Reading an antibody interface on a ribosome hibernation factor

Exposed beta strands make an awkward site for an antibody. Acidic, basic and greasy side chains alternate across a fairly flat surface, so a binder must bury nonpolar area without stranding a charge, and must match the charges it meets. The target here is ribosome hibernation promoting factor from Planctomycetota, a member of a family that holds ribosomes in an inactive state. The binder is an antibody Fv, made of VH and VL. Every structure and every effect on binding described below is computed by a prediction model; none has been measured at the bench.

Target sequence: MQFNISARHMDLTPAIEEYARRKGEKLLRHFDRIQQVDILIDKQKNGYKVEILTDVEHHQPFVASMTEHDLYACIDLTIDKSIRQLSDHKSRLRDNKHSHTSGSHPHEAA

Starting binder, VH and VL: VH: EVQLVESGPALVKPTQTLTLTCSFSGFSLNNLLLGISWIRQPPGKALEWLALILFLVTFDYITYSSSLKTRLTISKDTSKSQVVLTMTNMDPVDTATYYCARGDRRGRGLRNAFDLWGRGTLVTVSS VL: QPVLTQPPSASGTPGQRVTISCSGSSSDFRLQNVSWYQQVPGTAPKLLIYGGSNRLSGVPDRFSGSKSATSASLAISGLQSEDEADYYCAANLKSNPFAAVFGGGTKLTVL

Co-folded model of the target and the binder:
């Protein structure tokens, strides 16, 4: 799995990069076929925007976004949203496996 | 059809500012996870990536070639379905064919590849 | 500046297999995500391979990509005269994951 962490309108310090990477690695606890995670941070005048793109096999990337005044809170909340997206996707794959269609494969969810 | 078309060709004098537009159809600037890059190629030489604008939900992510970043600005004009590149202080060594290219990460797993290219436009810098 | 190195030229006869290498000047390159482009002179580049080894739809299966710990390569089997073109690899950097770097290009001649 590949991690990319980038920021706009601010410097990405080693501390911020390590925090975001550690939190992003938690996504693997919820889905094991993740190919790439991009964590993109934009500093605003009075806060931060964070978007997380999670690329999984045979599916459009999942997109989670948050706007918060505190960067670390923004990262945490966006990660939690990504976790919910992956957990829901995992549940859909299990449901399709138990349907009358035997050769299940990932299929698209918005 | 999905298309990218660069403005031009252009003739500029040394020190002038170049402005190029990339017009596109068959997809929208409001589509998530699309990126538009500018890439140039001097006559008989290799491709050189210049800049990216990546369309996200709540903001656009922008990055530049480290060697050229002080001369480059990339932006979008949603009302015209265009991406604009500005390059300041042009020099004869900047003479090249300039391409806009799409990186489409939606549902294809293209991982920052350039799956669609414009035809290119020649920019000549001479006195 | 980070550099991707390709051989400046390659050649083969029809039916042969040709391999074009792509290597980075530093460990900052993400070589597992290498993409490959074909450029016929006078035209824009076209994507052949992405993600190191995935063939774009419509690209003949005689084109294949591979990667190792220190390099990536494009292989063309069953070489045909229309394969005569310039070939470029591209990779992203770990330090700037959305920045692309192109290799110097390889001129392929079909003899």
């Amino acid at each position: 799995m590949q991690f990319n962490i980038s920021a706009r309108h601010m410097d990405l310090t080693p501390a911020i990069e390590e925090y975001a990477r550690r939190k992003g690695e938690k996504l693997l606890r919820h889905f094991d076929r993740i190919q790439q995670v991009d964590i993109l941070i934009d500093k605003q005048k009075n806060g931060y925007k964070v978007e997380i793109l999670t690329d999984v096999e045979h599916h459009q990337p999942f997109v989670a976004s948050m706007t918060e005044h505190d960067l670390y809170a923004c990262i945490d909340l966006t990660i939690d949203k990504s976790i919910r997206q992956l957990s829901d996707h995992k549940s859909r794959l299990r449901d399709n496996k138990h349907s009358h269609t035997s050769g299940s494969h990932p299929h698209e969810a918005a | 059809e999905v298309q990218l078309v660069e403005s031009g060709p252009a003739l500029v004098k040394p020190t002038q500012t170049l402005t190029l537009t990339c017009s596109f159809s068959g997809f929208s600037l409001n589509n998530l996870l699309l990126g538009i890059s500018w890439i140039r190629q001097p006559p008989g030489k290799a491709l050189e990536w210049l800049a990216l604008i990546l369309f996200l939900v709540t903001f656009d992510y922008i990055t530049y070639s480290s060697s050229l970043k002080t001369r480059l600005t990339i932006s979008k004009d949603t009302s015209k379905s265009q991406v604009v590149l500005t390059m300041t202080n042009m020099d004869p060594v900047d003479t090249a064919t300039y391409y806009c290219a799409r990186g489409d990460r939606r549902g294809r797993g293209l991982r920052n590849a350039f799956d669609l290219w414009g035809r290119g436009t020649l920019v000549t810098v001479s006195s | 500046q980070p550099v991707l190195t390709q051989p400046p030229s390659a050649s083969g006869t029809p039916g042969q297999r040709v391999t074009i290498s792509c290597s980075g000047s530093s460990s900052d390159f993400r070589l597992q995500n290498v993409s490959w482009y074909q450029q016929v002179p006078g035209t824009a580049p076209k994507l052949l391979i992405y993600g190191g080894s995935n063939r774009l739809s419509g690209v003949p299966d005689r084109f294949s990509g591979s990667k190792s710990a220190t390099s990536a390569s494009l292989a063309i089997s069953g070489l045909q005269s229309e394969d005569e073109a310039d070939y470029y690899c591209a990779a992203n950097l770990k330090s700037n994951p959305f920045a692309a770097v192109f290799g110097g290009g390889t001129k392929l001649t079909v003899l």

Residues are numbered sequentially along each chain. In the starting model, CDR-H2 lies along the target strands, with VH Phe59 over Leu40, Ile41, Asp42, Lys49 and Glu51. In CDR-H3, VH Arg105 forms a salt bridge with target Asp38, and VH Arg111 forms one with Asp55. VL covers the edge near target Gln2 and Asn4, and VL Phe98 rests on Asp38 and Leu40. This design is the first baseline.

Mutant 1. Three VH substitutions come together: proline in place of Leu32 in CDR-H1, and isoleucine in place of Val57 and serine in place of Thr58 in CDR-H2. Leu32 has no steady target contact. Val57 lies against target Glu51 and bonds to it through its backbone, while Thr58 hydrogen-bonds to Lys49 and Glu51. Applied to this binder, the trio is predicted to be beneficial for binding the target, and all three carry forward. Ile57 now also reaches Val63 and Ser65, and Ser58 adds a hydrogen bond to Ser65. The pose shifts, and VL gives up hydrogen bonds to Gln2 and Asn4. The likely gain is the extra nonpolar surface of isoleucine beside Val63, though the three changes are not separated.

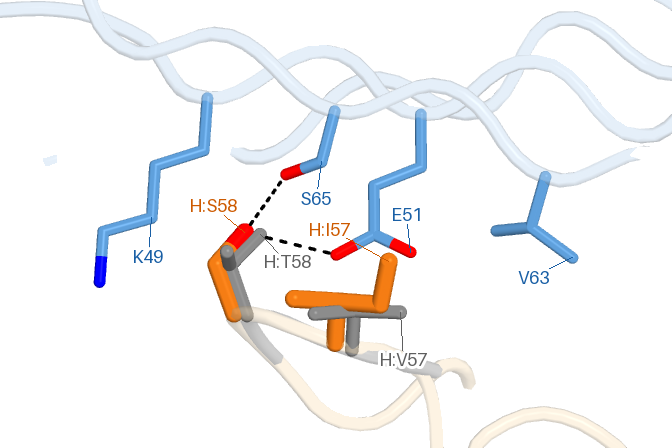
Close-up of isoleucine in place of VH Val57 and serine in place of VH Thr58, with the old side chains gray, the new ones orange, and target Lys49, Glu51, Val63 and Ser65 blue. In every panel, a dashed line is a polar contact in that particular model; the description keeps to bonds found in a majority of the models.

Mutant 2. Here aspartate takes the place of VH Phe59 and glycine that of VH Tyr61, both in CDR-H2, with aspartate in place of VH Leu110 in CDR-H3. Phe59 covers Leu40, Ile41, Asp42, Lys49 and Glu51; Tyr61 sits on Ser6 and Leu40 and hydrogen-bonds to Ser6; Leu110 has no steady contact. These substitutions within the binding region are predicted to disfavor binding to the target strongly, so the baseline stands. The model no longer places the binder with confidence. A plausible reason is that two aromatic side chains vanish together, and one is replaced by a negative charge near Asp42 and Glu51.

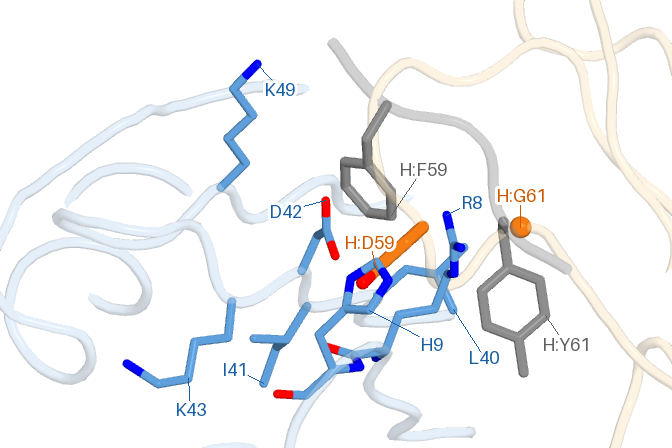
Close-up of aspartate in place of VH Phe59 and glycine in place of VH Tyr61, laid onto the earlier design's pose, with target Leu40, Ile41, Asp42 and Lys49 among the residues drawn.

Mutant 3. Tyrosine replaces VH Ile57 in CDR-H2, and serine replaces VH Arg106 in CDR-H3. Ile57 nestles against Glu51, Val63 and Ser65, while Arg106 only grazes Gln60 and Pro61. The double variant shows much poorer predicted binding, and the baseline is kept. No reliable contacts can be read from the new model. Tyrosine may simply be too large for the space isoleucine fills, but the loss of Arg106 is not ruled out.

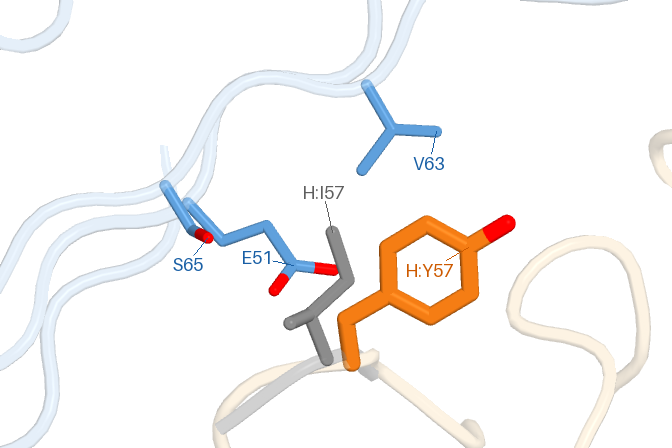
Close-up of tyrosine in place of VH Ile57, with target Glu51, Val63 and Ser65.

Mutant 4. Both substitutions fall in CDR-H3: asparagine in place of VH Asp104 and proline in place of VH Arg108. Asp104 has no steady target contact, and Arg108 makes only light contact with Gln35, His58, His59 and Pro106. After these changes, the binder likely binds far more loosely, and neither is carried forward. Yet Pro108 settles against Gln35, and VL Arg30 gains a hydrogen bond to Asn4 as the pose shifts. The contacts do not explain so large a predicted loss, and the pair leaves open which substitution is responsible.

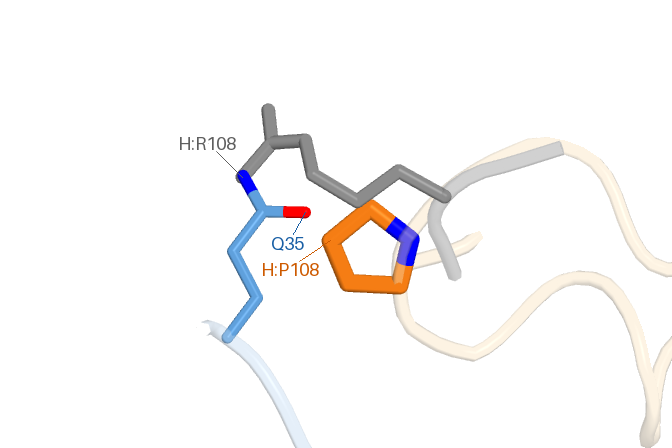
Close-up of proline in place of VH Arg108, with the old binder laid onto the new pose and target Gln35 drawn.

Mutant 5. Glycine replaces VH Asp60 in CDR-H2, tyrosine replaces VH Arg111 in CDR-H3, and leucine replaces VL Tyr50 in the framework. Asp60 bonds to target Arg8 through its backbone. Arg111 hydrogen-bonds to Gln36 and forms salt bridges with Asp38 and Asp55. Tyr50 has no steady contact. This trio, when placed in the baseline, is predicted to shift binding unfavorably and by a wide margin; the baseline is unchanged. The new interface is not resolved with confidence. The clearest suspect is the lost positive charge at 111, since tyrosine cannot form a salt bridge with the two aspartates.

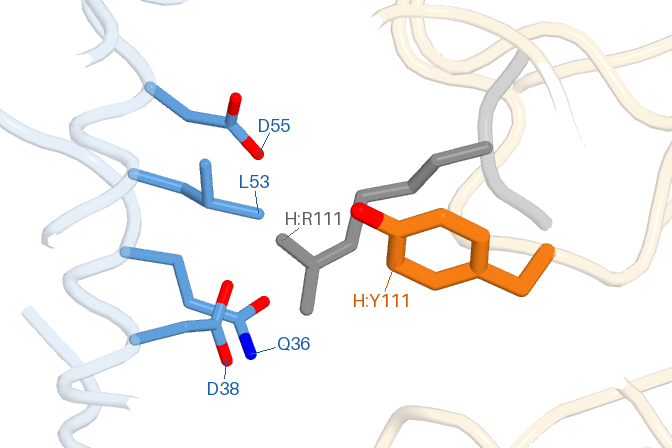
Close-up of tyrosine in place of VH Arg111, laid onto the earlier design's pose, with target Gln36, Asp38, Leu53 and Asp55.

Mutant 6. Aspartate replaces VH Ser58 in CDR-H2, tyrosine replaces VH Arg105 in CDR-H3, and histidine replaces VL Lys94 in CDR-L3. Ser58 hydrogen-bonds to Lys49, Glu51 and Ser65, Arg105 pairs with Asp38, and Lys94 lightly brushes Gln2. There is reason to expect that this combination makes binding to the target much weaker, and the baseline remains. The model offers no dependable placement. Asp58 would bring a negative charge close to Glu51, while Tyr105 removes the positive partner of Asp38; either could contribute.

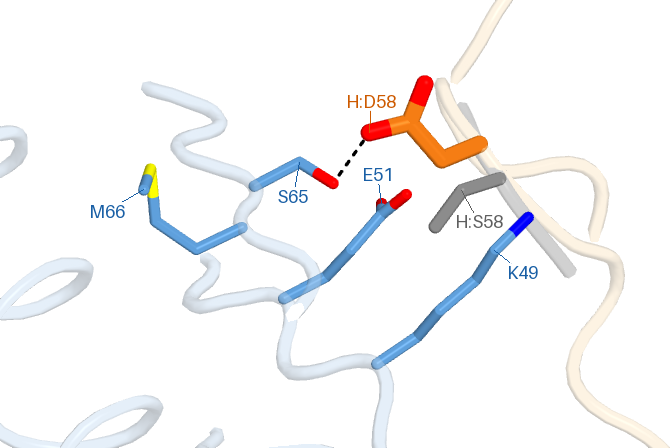
Close-up of aspartate in place of VH Ser58, with target Lys49, Glu51, Ser65 and Met66.

Mutant 7. Isoleucine replaces VH Phe59 in CDR-H2, with isoleucine in place of VH Arg102 and glutamine in place of VH Arg108 in CDR-H3. Phe59 still spans Leu40, Ile41, Asp42, Lys49 and Glu51. Arg102 has no steady contact, and Arg108 touches its neighbors only lightly. Applied to this binder, the set is predicted to be severely detrimental to binding the target, so nothing carries forward. The contacts of the new side chains cannot be trusted. Isoleucine is greasy but smaller than phenylalanine and not aromatic, which may leave the strands poorly covered.

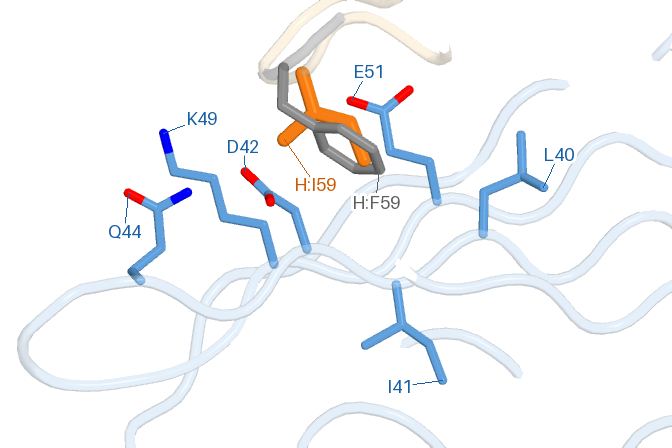
Close-up of isoleucine in place of VH Phe59, laid onto the earlier design's pose, with target Leu40, Ile41, Asp42, Gln44, Lys49 and Glu51.

Mutant 8. Leucine now stands in place of VH Phe59, alongside proline in place of VH Arg106 and glycine in place of VH Arg111. The old Phe59 has the broad contact already described, Arg106 grazes Gln60 and Pro61, and Arg111 engages Gln36, Asp38 and Asp55. These substitutions within the binding region are predicted to disfavor binding to the target by a large margin, and the baseline holds. Again the modelled pose is uncertain. Glycine removes the charge that faces two aspartates, and leucine lacks the aromatic ring; the mutant cannot apportion the loss between them.

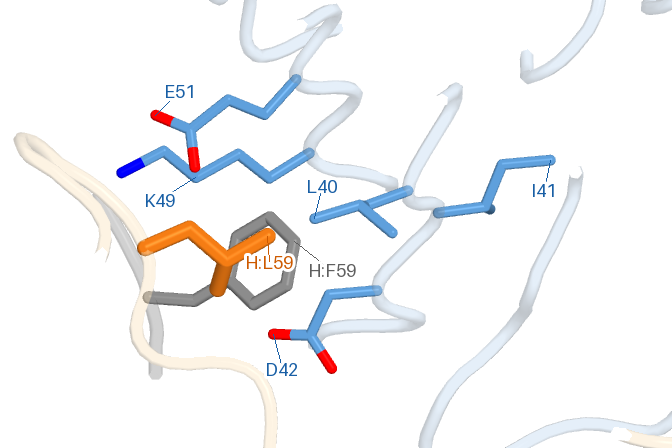
Close-up of leucine in place of VH Phe59, with target Leu40, Ile41, Asp42, Lys49 and Glu51.

Mutant 9. Aspartate in place of VH Ser58 is paired with serine in place of VH Arg108. Ser58 bonds to Lys49, Glu51 and Ser65; Arg108 has only its light contacts with Gln35, His58, His59 and Pro106. The variant shows far poorer predicted binding, and the baseline stays. Its interface is too uncertain to interpret. As in Mutant 6, a negative charge near Glu51 is a reasonable suspect, but Arg108 changes too.

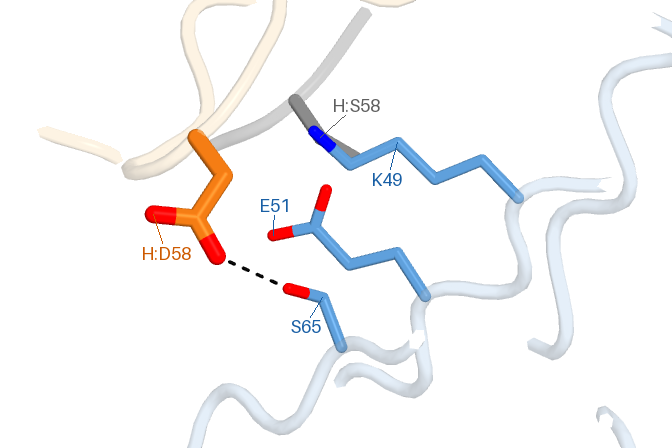
Close-up of aspartate in place of VH Ser58 in this pairing, with target Lys49, Glu51 and Ser65.

Mutant 10. Leucine replaces VH Arg105 and proline replaces VH Gly107, both in CDR-H3. Arg105 forms the salt bridge with Asp38, whereas Gly107 has no steady contact. After these substitutions, the binder likely binds much more loosely, and the baseline is retained. No firm new contacts emerge. Leucine cannot answer the charge of Asp38, which is a likely part of the problem, though proline's effect on the loop is not isolated.

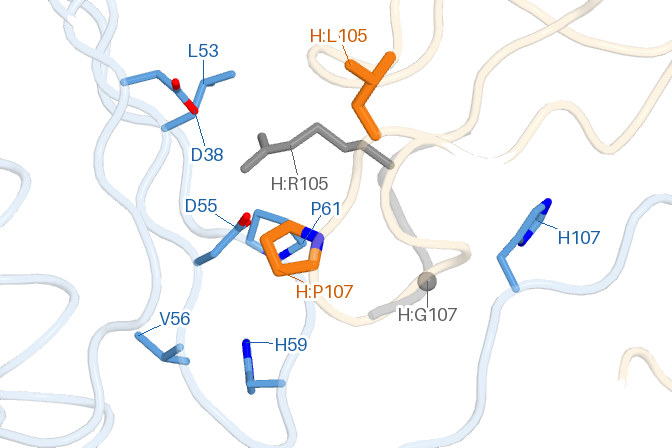
Close-up of leucine in place of VH Arg105 and proline in place of VH Gly107, laid onto the earlier design's pose, with target Asp38, Leu53, Asp55 and Pro61 among the residues drawn.

Mutant 11. Proline in place of VH Arg108 returns, this time with tyrosine in place of VL Asn33 in CDR-L1. Arg108 has only light contacts, and Asn33 has no steady one in the baseline. The pair, when placed in the baseline, is predicted to shift binding favorably, and both substitutions carry forward. Pro108 rests on Gln35, while Tyr33 lies on Gln2 and hydrogen-bonds to the backbone of Met1. VH Arg111 also reaches Leu53, although Ile57 and Ser58 lose some contacts. The added aromatic surface in VL may help. Proline at 108 is evidently tolerated in this setting, despite the result for Mutant 4.

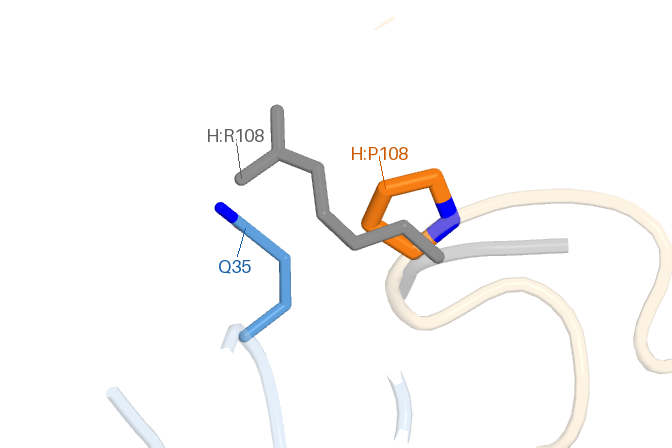
Close-up of proline in place of VH Arg108, with the old binder laid onto the new pose and target Gln35 drawn.

Mutant 12. Valine replaces VH Phe59 in CDR-H2, and glutamate replaces VL Arg30 in CDR-L1. Phe59 covers Leu40, Ile41, Asp42 and Lys49; Arg30 hydrogen-bonds to Asn4 and to the backbone of Phe3. There is reason to expect that this pair makes binding to the target much weaker, and the baseline is kept. The model loses a confident pose. Valine is far smaller than phenylalanine, a probable contributor, while the reversed charge at VL 30 may add to the loss.

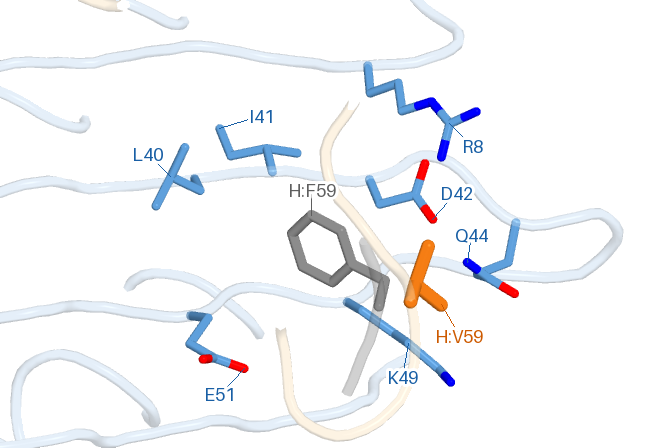
Close-up of valine in place of VH Phe59, laid onto the earlier design's pose, with target Arg8, Leu40, Ile41, Asp42, Gln44, Lys49 and Glu51.

Mutant 13. Serine replaces VH Leu110 in CDR-H3, asparagine replaces VL Asp28 in CDR-L1, and serine replaces VL Lys94 in CDR-L3. None of the old residues has a steady target contact. Applied to this binder, the trio is predicted to be strongly detrimental to binding the target, and the baseline stands. The new residues make no steady contact either. Elsewhere, Ser58 recovers contacts with Lys49 and Ser65, while VH Arg105, VH Asn112 and VL Arg30 each lose one. These modest exchanges do not account for the size of the predicted loss.

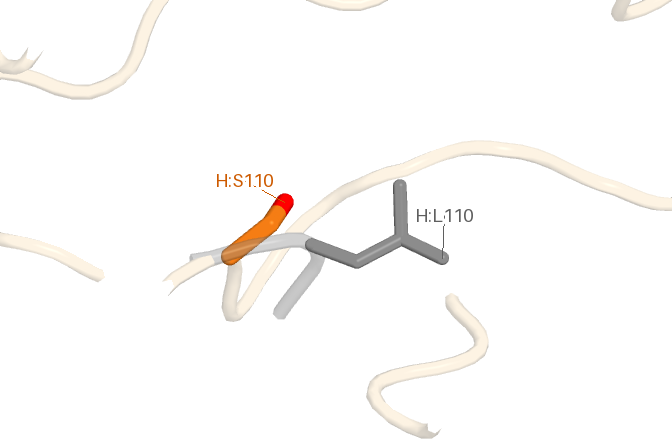
Close-up of serine in place of VH Leu110, where no target residue is close enough to be drawn.

Mutant 14. Methionine replaces VH Leu33 in CDR-H1, arginine replaces VL Tyr33 in CDR-L1, and valine replaces VL Pro97 in CDR-L3. Leu33 fits against Leu53, Pro61 and Val63; Tyr33 contacts Met1 and Gln2; Pro97 sits on Asn4. These substitutions within the binding region are predicted to disfavor binding to the target heavily, so none is kept. Met33 loses Val63, Val97 keeps Asn4, and VL Arg33 gains a salt bridge with Asp55. That new charge pair evidently does not rescue the prediction. Poorer nonpolar contact at VH 33 is one possible reason, but the trio is not separated.

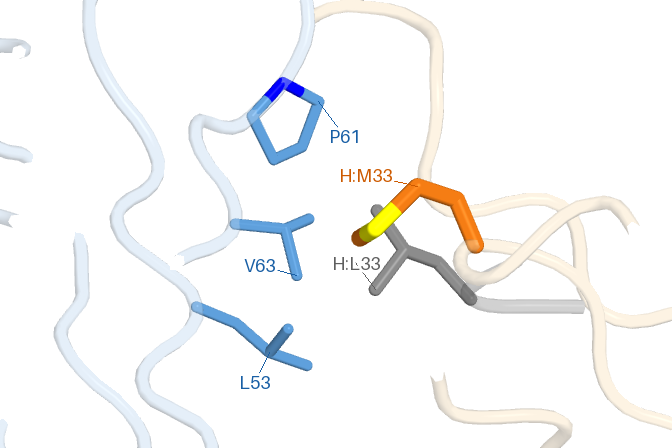
Close-up of methionine in place of VH Leu33, with target Leu53, Pro61 and Val63.

Mutant 15. Threonine replaces VH Asn31 in CDR-H1, isoleucine replaces VH Gly107 in CDR-H3, and aspartate replaces VL Leu93 in CDR-L3. None of the three old residues holds a steady target contact. The variant shows better predicted binding, and all three substitutions enter the baseline. The new side chains do not touch the target steadily either. Ile57 and Ser58 regain contacts with Lys49 and Ser65, while Arg105, Pro108 and Arg111 each lose one. Mutant 14 shows the same exchanges with the opposite outcome, so the contacts leave this gain unexplained.

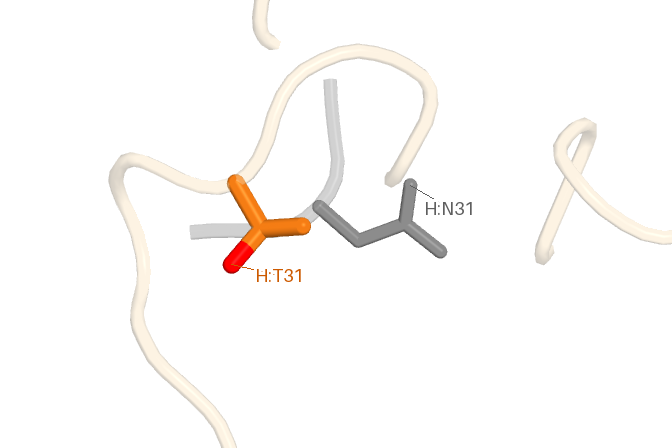
Close-up of threonine in place of VH Asn31, where no target residue is close enough to be drawn.

Mutant 15 is the best design overall, and its binding is predicted to be far better than that of the starting binder.

Final binder, VH and VL: VH: EVQLVESGPALVKPTQTLTLTCSFSGFSLNTPLLGISWIRQPPGKALEWLALILFLISFDYITYSSSLKTRLTISKDTSKSQVVLTMTNMDPVDTATYYCARGDRRIPGLRNAFDLWGRGTLVTVSS VL: QPVLTQPPSASGTPGQRVTISCSGSSSDFRLQYVSWYQQVPGTAPKLLIYGGSNRLSGVPDRFSGSKSATSASLAISGLQSEDEADYYCAANDKSNPFAAVFGGGTKLTVL

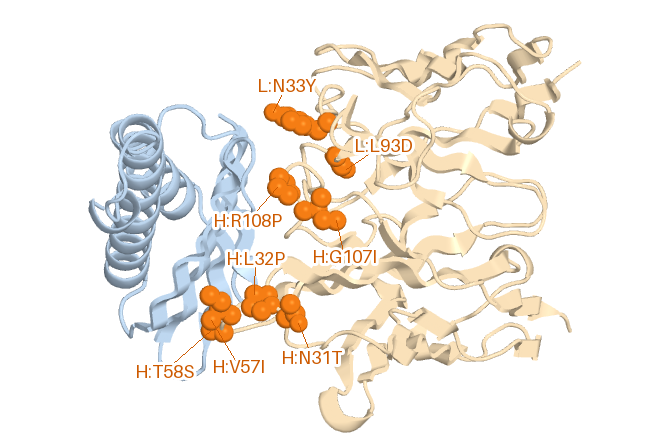
The whole final complex, with the target pale blue, the binder pale orange, and the side chains that differ from the start shown as orange spheres.

What this target wants, according to the predictions, is a greasy and aromatic CDR-H2 flanked by positive charge in CDR-H3. At VH 59 they favor phenylalanine over Leu40, Asp42, Lys49 and Glu51: aspartate, isoleucine, leucine and valine all accompany large losses, though always with other changes. At VH 57 a medium-sized nonpolar side chain suits the space near Val63, and tyrosine looks too large. At VH 58 a small hydroxyl residue fits, while aspartate beside Glu51 is best avoided. VH Leu33 is worth keeping against Leu53, Pro61 and Val63.

VH 105 and 111 call for arginine, since the acidic residues Asp38 and Asp55 lie opposite; every uncharged replacement tried there coincides with a large predicted loss. VH 108 is less clear: proline appears in both a poor and an improved design, so its value seems to depend on its companions. In VL, tyrosine at 33 arrives with a gain, but its contacts are not steady in the final model, so its role remains tentative. Finally, residues that never touch the target can still matter. Polar replacements of VH Leu110 occur only in poor designs, and the last improvement comes entirely from positions without steady contact, which cautions against judging a substitution by its contacts alone.